# Nineteen Candidates Against a Helix-Turn-Helix Protein

The target is a helix-turn-helix protein from *Jatrophihabitans* sp. GAS493, possibly just one domain of it.

Target sequence: MTTMTESPTVDLDQAAAICGVSKATIRKWVQRQHIRRLPGGRYDVHELLHWIDTRDPDALFARAGIAMRDRP

Starting nanobody, with residues in both chains numbered sequentially: QVQLVESGGGSVQAGGSLRLSCAASGSPIGIVVMGWFRQAPGKEREGVAALITFSGRTYYADSVKGRFTVSLDNAKNTVYLQMNSLKPEDTALYYCAALVLDSDSSGNLYMKDYWGQGTQVTVSA

A model of the two together, with the target as the first chain:
């Protein structure tokens, strides 16, 4: 699969910002094993994006402005 | 900063084909989504086609399915739009867009959308 360069890690605040959710939601995703909390309270960006795409296939496209014009 | 440069626009007769290119430049951490929008005079901009770079999943507007194909050349950071069976109603200014993961001078990561200046496609009857 063609991807970004090596996936960076981010802290909890950045993870929440990138995903567009609360820090509590990030913690819930860890609790439910959808994503991992790495040493030092870090989160893998590729894993976060993959989870966002898995839970809502339209989310990343909508963030890029795709399909928002089709919503009544 | 990321810059997107479209090329490949032009005029063709109905039934013809064109291939648009969009090259991304700069040194971002990565590009997450790349895609194409279009805007005809007097109309709102609409999404045409896009793909998620890390999974290869694609999106197409209903009006272009089966006629247009979006693809990515990762080595060149370039997305293409192959437009076949063109119709007069495809006439529009076509924009490349990208959702980019980047870092600021302090090392903080963020995601931001970038837009090209557009390339004109004109399809005559």
């Amino acid at each position: 699969m063609t991807t970004m360069t090596e996936s960076p890690t981010v802290d909890l605040d950045q993870a929440a910002a990138i995903c567009g959710v609360s820090k509590a939601t990030i913690r819930k995703w860890v609790q439910r094993q959808h994503i991992r909390r790495l040493p030092g309270g870090r989160y893998d960006v590729h894993e976060l994006l993959h989870w966002i795409d898995t839970r809502d296939p339209d989310a990343l496209f909508a963030r890029a402005g795709i399909a928002m014009r089709d919503r009544p | 900063q990321v810059q997107l440069v479209e090329s490949g626009g032009g005029s063709v007769q109905a039934g013809g084909s064109l291939r648009l290119s969009c090259a991304a430049s700069g040194s971002p951490i990565g590009i997450v989504v790349m895609g194409w929008f279009r805007q005809a005079p007097g109309k709102e901009r609409e999404g045409v086609a896009a793909l998620i770079t890390f999974s290869g999943r694609t999106y197409y507007a209903d009006s272009v399915k089966g006629r247009f194909t979006v693809s990515l050349d990762n080595a060149k950071n370039t997305v293409y739009l192959q437009m076949n069976s063109l119709k007069p109603e495809d006439t529009a200014l076509y924009y490349c867009a990208a959702l980019v993961l980047d870092s600021d001078s302090s090392g903080n990561l963020y995601m931001k959308d970038y837009w090209g200046q557009g390339t004109q496609v004109t399809v005559s009857a």

The structures and binding effects below were computed by a structure prediction model, not measured, and real binding may differ.

## G30->H

G30 sat in CDR1 of the binder. With no side chain, it only came near the target's M4. The outcome of G30->H was predicted to be no real change in binding to the target, so the baseline stayed as it was. H30 hydrogen-bonded to the target's H46 and rested against it, while the binder's M111 traded the target's L49 for R63. The new polar contact may have cost about as much in lost water as it returned.

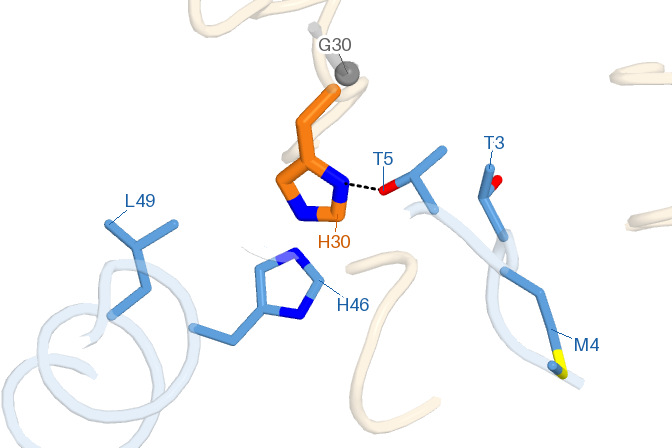
G30->H in close-up, with the old side chain in gray, the new one in orange and the target's T3, M4, T5, H46 and L49 in blue. These views use one predicted model apiece and draw its polar contacts as dashes; the text goes by what most predictions agree on, which may be fewer bonds.

## T53->G

T53, in CDR2, made only slight contact with the target's T2. Relative to the baseline, T53->G was not expected to alter the association with the target, and the baseline was kept. G53 had no steady contact. Nearby, the binder's V32 reached the target's L60 and M111 reached R63, while A50 let go of I66. The likely reason is simple: T53 was contributing little, so little was lost.

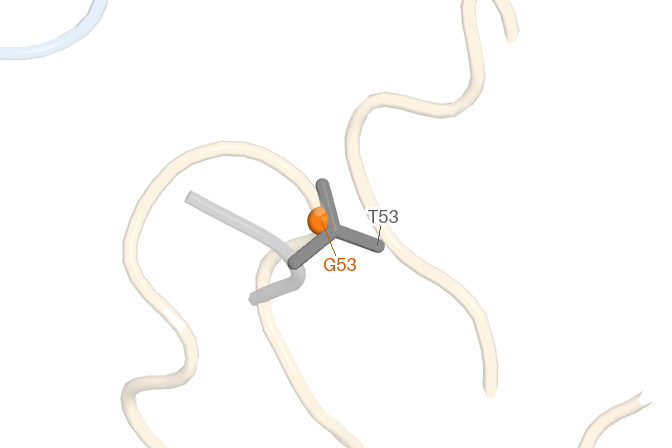
T53->G in close-up; no target residue is near enough to be drawn.

## S55->H

S55, also in CDR2, sat close to the target's D53 without a firm contact. The effect of S55->H on predicted binding, judged against the baseline, was neutral, and the mutation was not carried forward. H55 did form a hydrogen bond with D53. That acidic residue was already paired with the binder's R57, which may be why a second partner added little.

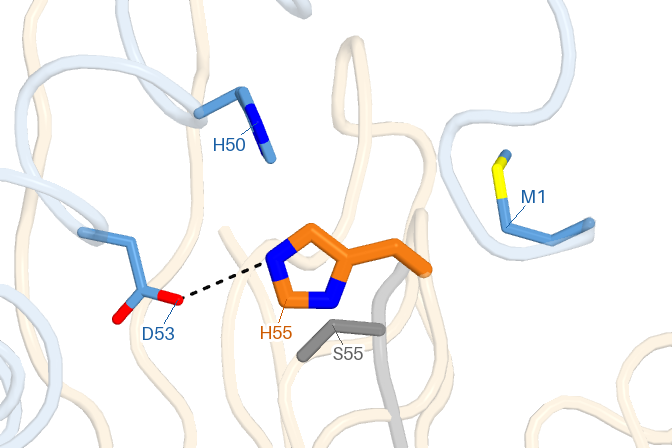
S55->H in close-up, beside the target's M1, H50 and D53.

## R57->I with L99->F

R57, in CDR2, formed a salt bridge with the target's D53, hydrogen-bonded to the backbone of P57 and lay against P57 as well. L99, in CDR3, nestled against the target's R63 and A64. Both were changed at once. The resulting candidate was predicted to be a looser binder of the target than the baseline, which stayed in place.

F99 kept both of L99's contacts, but I57 only skimmed the target's D53 and F61. The binder's A50 and Y59 also lost I66, and L109 lost P8. An uncharged isoleucine cannot pair with D53, which probably mattered, though the two mutations were not tested apart.

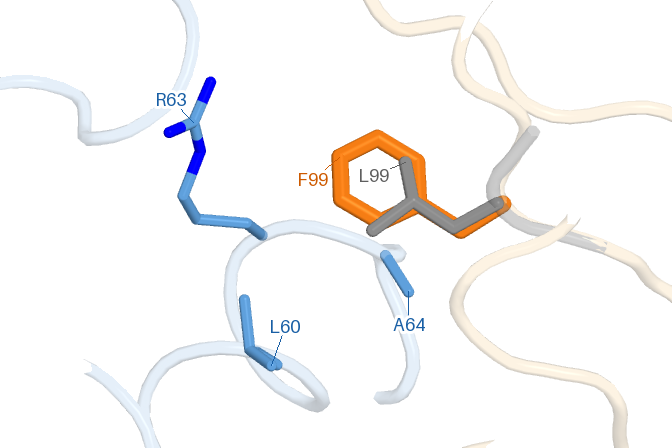
L99->F in close-up, with the target's L60, R63 and A64.

## G107->K

G107, in CDR3, passed near the target's Q14 without holding it. The prediction for G107->K was that it left affinity for the target as it was, so the baseline did not change. K107 hydrogen-bonded to Q14 through its own backbone, not its side chain. The binder's V32 gained the target's L60 and M111 gained R63, but M111 lost L49 and L109 lost P8. The lysine's charge found no acidic partner, which may explain why it brought no benefit.

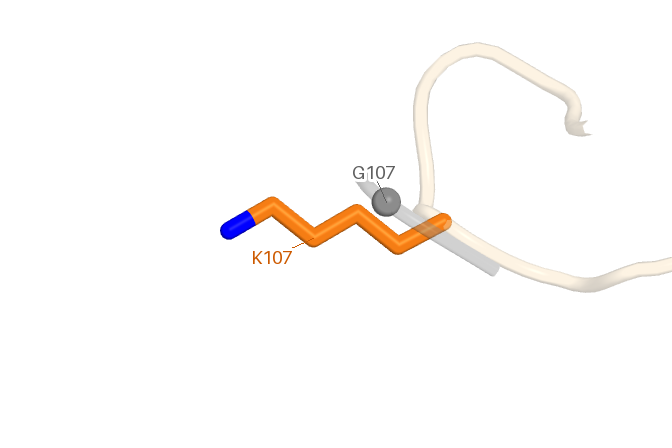
G107->K in close-up; no target residue is near enough to be drawn.

## L109->R

L109, in CDR3, made hydrophobic contact with the target's P8 and V10. Binding was evaluated for L109->R, which was predicted to help, and this candidate became the new baseline. R109 gave up P8 but kept V10 and added Q14 and I18. In CDR1, the binder's I29 now met the target's E6, while I31 and M34 both met M4. A longer side chain with a polar end probably suits this mixed patch, where Q14 lies beside hydrophobic residues.

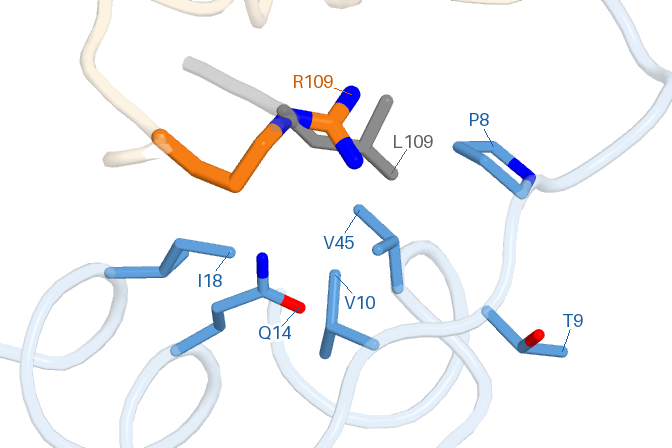
L109->R in close-up, surrounded by the target's P8, T9, V10, Q14, I18 and V45.

## M34->F

M34, in CDR1, rested on the target's M4. The outcome of M34->F was a predicted loss of binding to the target, and the baseline was retained. F34 had no steady contact at all. Elsewhere, the binder's I29 lost the target's E6, F54 lost H46, and N74 lost its hydrogen bond to T3. The stiff aromatic ring may fit this spot less well than methionine's flexible chain.

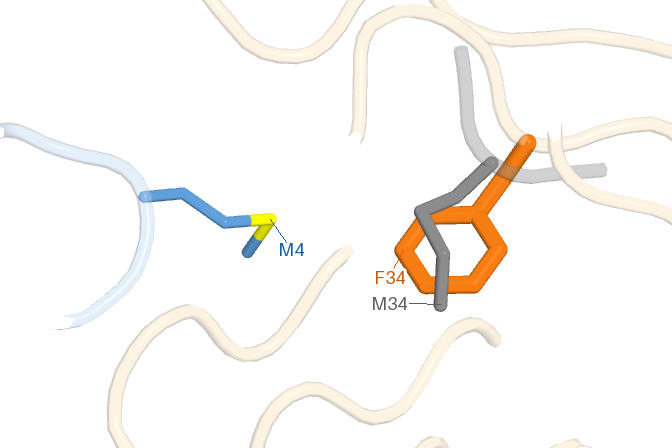
M34->F in close-up, near the target's M4.

## I31->Y with F54->L

I31, in CDR1, touched the target's M4. F54, in CDR2, was far busier, packed among the target's H46, L49, H50 and L60. Relative to the baseline, the double mutation was predicted to weaken the association with the target, and it was dropped.

Y31 made no steady contact, and L54 kept only H46 and L49. The whole binder also shifted on the target, bringing R109 close to the like-charged R42, although R109 gained a hydrogen bond to the backbone of T9. Leucine is smaller than phenylalanine and may fill the space less fully, but the shared result cannot be assigned to either mutation.

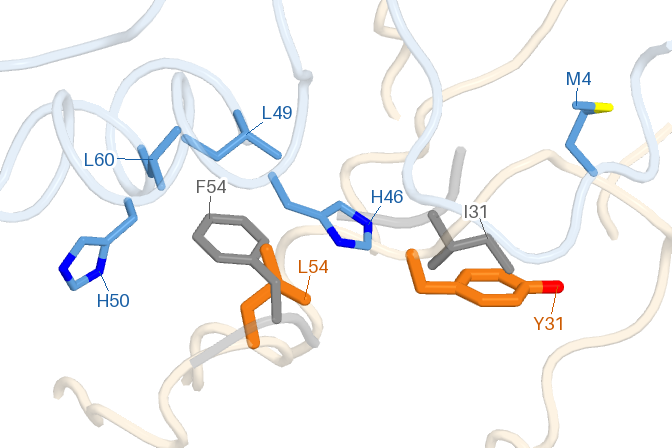
I31->Y and F54->L in close-up, with the target's M4, H46, L49, H50 and L60.

## V33->G

V33, in CDR1, was buried against the target's L60, F61 and A64. The effect of V33->G on predicted binding, judged against the baseline, was a large reduction, and the baseline stood. The model could not place this candidate on the target with confidence, so its contacts cannot be compared. Glycine removes the whole hydrophobic side chain, which probably left a gap where those three residues had been covered.

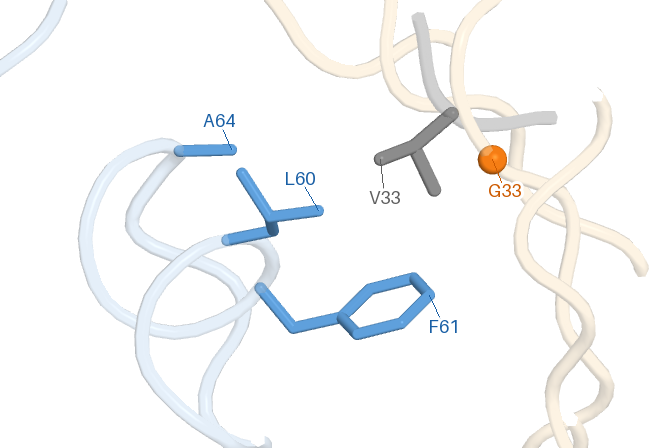
V33->G in close-up, facing the target's L60, F61 and A64.

## T53->V with R109->P

In the current baseline, T53 touched the target's M4, and R109 lay along V10, Q14 and I18. This pair of mutations was evaluated together, and the resulting candidate was predicted to be a looser binder of the target than the baseline, which remained. V53 held on to M4, while P109 kept Q14 and I18 but lost V10. The binder's I29, M34 and A50 also lost E6, M4 and I66 in turn. Proline is shorter than arginine and uncharged, a plausible source of the loss, but the pair was not separated.

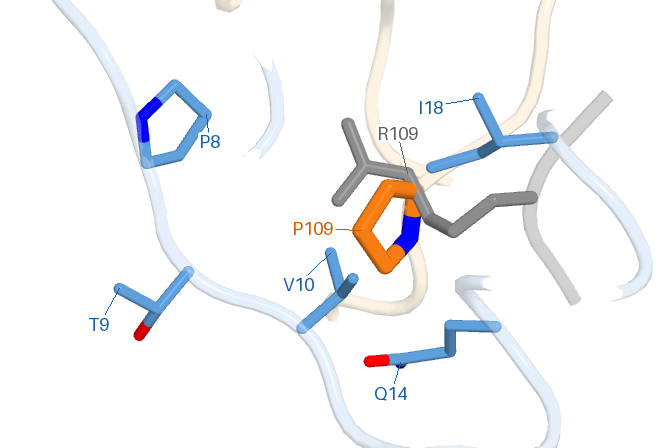
R109->P in close-up, with the target's P8, T9, V10, Q14 and I18.

## V32->T

V32, in CDR1, packed against the target's L49 and L60. As for V32->T, it was predicted to leave affinity for the target unchanged, and the baseline was kept. T32 stayed on L49 but lost L60. The binder's F54 also lost L60 and R109 lost I18, while L101 picked up P8. Threonine is close to valine in size, which may be why the swap was tolerated despite its added polarity.

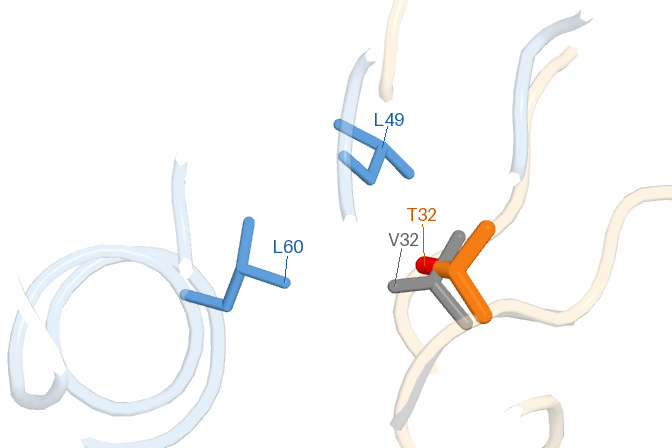
V32->T in close-up, beside the target's L49 and L60.

## F54->M

F54 still sat among the target's H46, L49, H50 and L60. Binding was evaluated for F54->M, which was predicted to hurt it badly, and the baseline was unchanged. M54 touched only H46. The binder's M34 lost the target's M4, and N74 lost hydrogen bonds to T3 and to the backbone of M4. Small gains by R109 on P8 and M111 on I18 did not make up for this. Methionine is hydrophobic too, so the missing aromatic ring is the likelier problem.

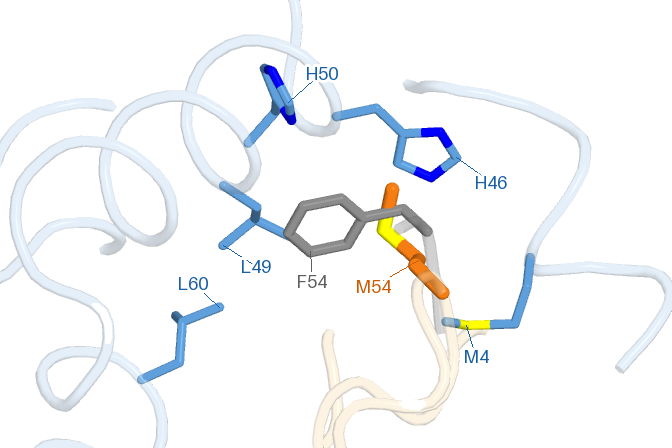
F54->M in close-up, among the target's M4, H46, L49, H50 and L60.

## P28->V with I52->L

P28, in CDR1, touched the target's T3. I52, in CDR2, packed against L60 and F61. The outcome of the two mutations together was a predicted gain in binding to the target, and the candidate became the new baseline. V28 kept the contact with T3, and L52 kept F61 but lost L60. The binder's F54 added a contact with the target's D53. These modest changes do not really explain the gain, nor do they show which mutation was responsible.

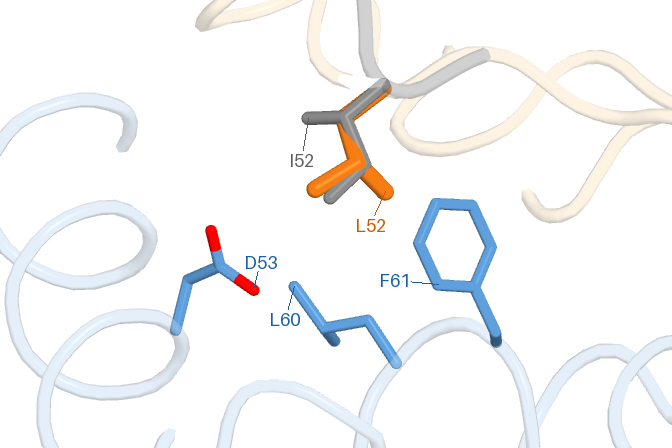
I52->L in close-up, with the target's D53, L60 and F61.

## V32->Y with S55->Y

V32 packed on the target's L49 and L60, while S55 merely approached H50. Relative to the baseline, this pair was predicted to weaken the association with the target severely, and neither mutation was kept.

Y32 met the target's V45, H46 and L49, and Y55 packed on H50 and D53 with a hydrogen bond to D53. Yet the binder's V28 lost T3, I29 lost E6 and A50 lost I66. Two bulky rings in place of small side chains may have crowded the interface, so new contacts did not mean better predicted binding.

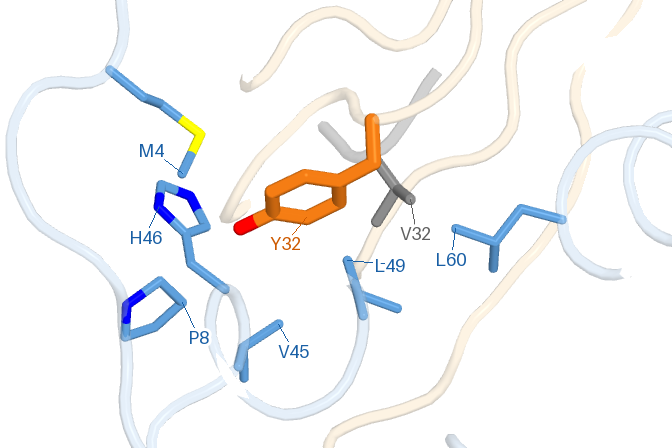
V32->Y in close-up, with the target's M4, P8, V45, H46, L49 and L60.

## D113->N

D113, in CDR3, formed a salt bridge with the target's R63. The effect of D113->N on predicted binding, judged against the baseline, was an improvement, and the mutation was carried forward into a new baseline. N113 replaced the salt bridge with a hydrogen bond to the backbone of R63. The binder's Y59 exchanged the target's A67 for M68, and A50 lost I66. The contacts alone do not explain the gain; one possibility is that neutral asparagine gives up less in leaving water than charged aspartate.

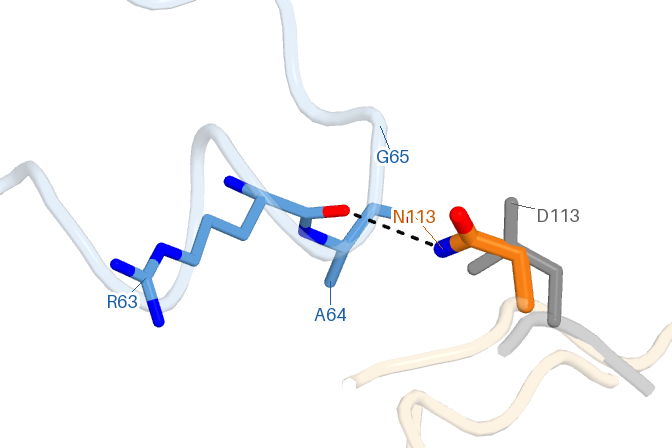
D113->N in close-up, beside the target's R63, A64 and G65.

## L101->E with R109->N

L101, in CDR3, packed on the target's I18 and V45, and R109 now touched only Q14. With both mutated, the candidate was predicted to be a looser binder of the target than the baseline, which held its place. E101 kept I18 but lost V45, and N109 reached nothing steadily. N113 also lost its hydrogen bond to the backbone of R63. A negative charge is a poor match for hydrophobic I18 and V45, though N109 may share the blame.

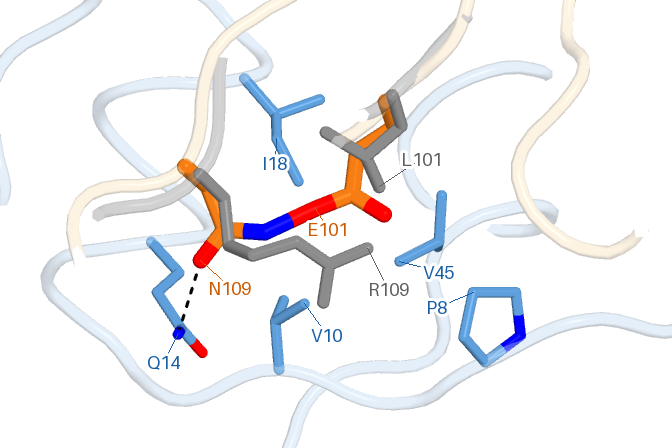
L101->E and R109->N in close-up, with the target's P8, V10, Q14, I18 and V45.

## R57->K

R57 still made its salt bridge with the target's D53, along with a hydrogen bond to the backbone of P57 and packing against P57. The prediction for R57->K was that it greatly weakened affinity for the target, so the baseline stayed. K57 kept the salt bridge but lost both contacts with P57, and N113 lost its bond to the backbone of R63. Positive charge alone was apparently not enough; arginine's larger head group can make more contacts at once.

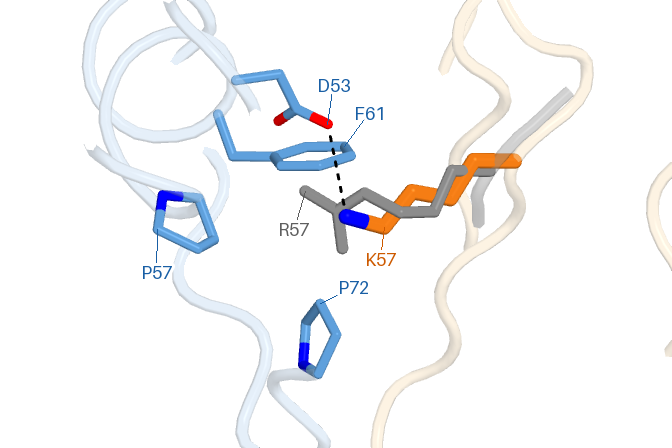
R57->K in close-up, with the target's D53, P57, F61 and P72.

## G30->L with S106->D

Neither G30, in CDR1, nor S106, in CDR3, had a steady contact with the target. Binding was evaluated for the pair, which was predicted neither to help nor to hurt, and the baseline was kept. L30 packed on the target's M4 and H46, while D106 still touched nothing. R109 gained a hydrogen bond to the backbone of T9, but I29 lost E6, F54 lost D53 and N74 lost its hydrogen bond to T3. These gains and losses may have roughly cancelled.

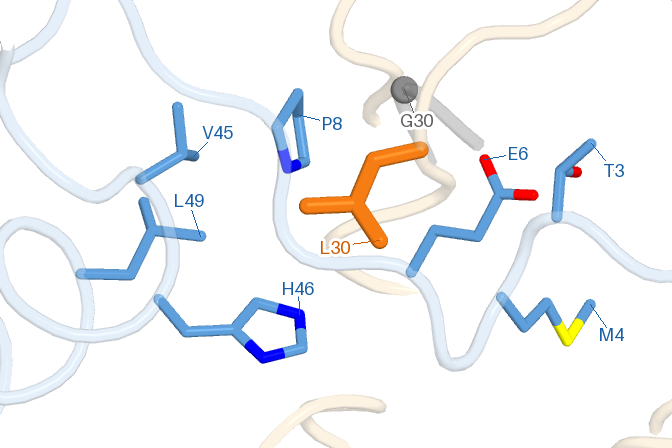
G30->L in close-up, with the target's T3, M4, E6, P8, V45, H46 and L49.

## F54->Q

In this baseline, F54 packed on the target's H46, L49, H50, D53 and L60. The outcome of F54->Q was a large predicted loss of binding to the target, and the baseline remained. Q54 kept only H46. The binder's L52 gained L60, but N113 lost its hydrogen bond to the backbone of R63. A polar amide is probably a weak substitute for an aromatic ring beside L49 and L60.

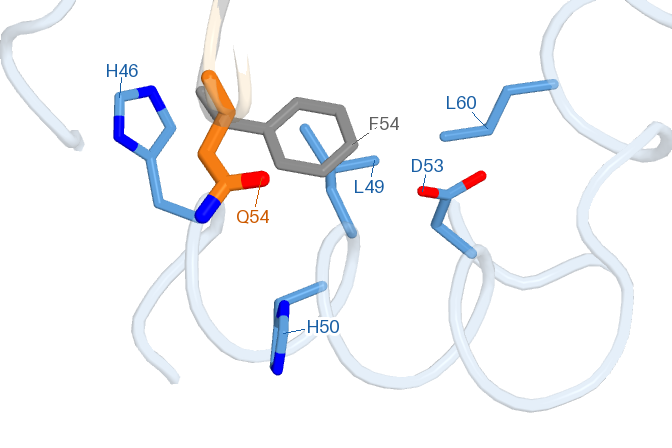
F54->Q in close-up, with the target's H46, L49, H50, D53 and L60.

## The best candidate

The best design overall was the D113->N candidate, which also carried L109->R, P28->V and I52->L. It was predicted to bind far better than the starting nanobody, with a confidently modelled interface.

Final sequence: QVQLVESGGGSVQAGGSLRLSCAASGSVIGIVVMGWFRQAPGKEREGVAALLTFSGRTYYADSVKGRFTVSLDNAKNTVYLQMNSLKPEDTALYYCAALVLDSDSSGNRYMKNYWGQGTQVTVSA

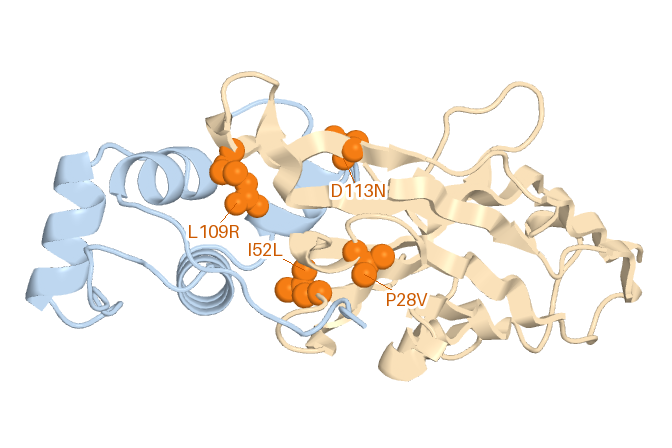
The whole final complex, with the target in pale blue, the binder in pale orange and the side chains that differ from the start as orange spheres.

## What this target wants from a binder

The predictions favor a hydrophobic core with a few well-placed polar contacts around it. At binder position 54, they favor phenylalanine, set among the target's H46, L49, H50, D53 and L60. Methionine and glutamine each did far worse alone, and leucine did worse alongside I31->Y. Position 33 needs more than glycine, and valine covers the target's L60, F61 and A64 well. Position 32 accepts valine or threonine, while tyrosine there appeared only in a poor pair. Position 34 favors methionine over phenylalanine against the target's M4.

Position 57 calls for arginine, which joins the target's D53 to P57; lysine kept the charge and still fell far short. At position 109, arginine beat leucine near the target's Q14, while proline and asparagine appeared only in losing pairs. Position 113 favors asparagine over aspartate at R63. Leucine at position 101 suits the target's I18 and V45, and glutamate there is a doubtful choice. Valine at 28 and leucine at 52 are supported only as a pair.

Positions 30, 53, 55 and 107 look more forgiving: single mutations there changed little, even when they added a hydrogen bond. The predictions therefore favor protecting the central contacts over collecting new ones at the edge, and avoiding cavities, bulky additions and charges without a partner.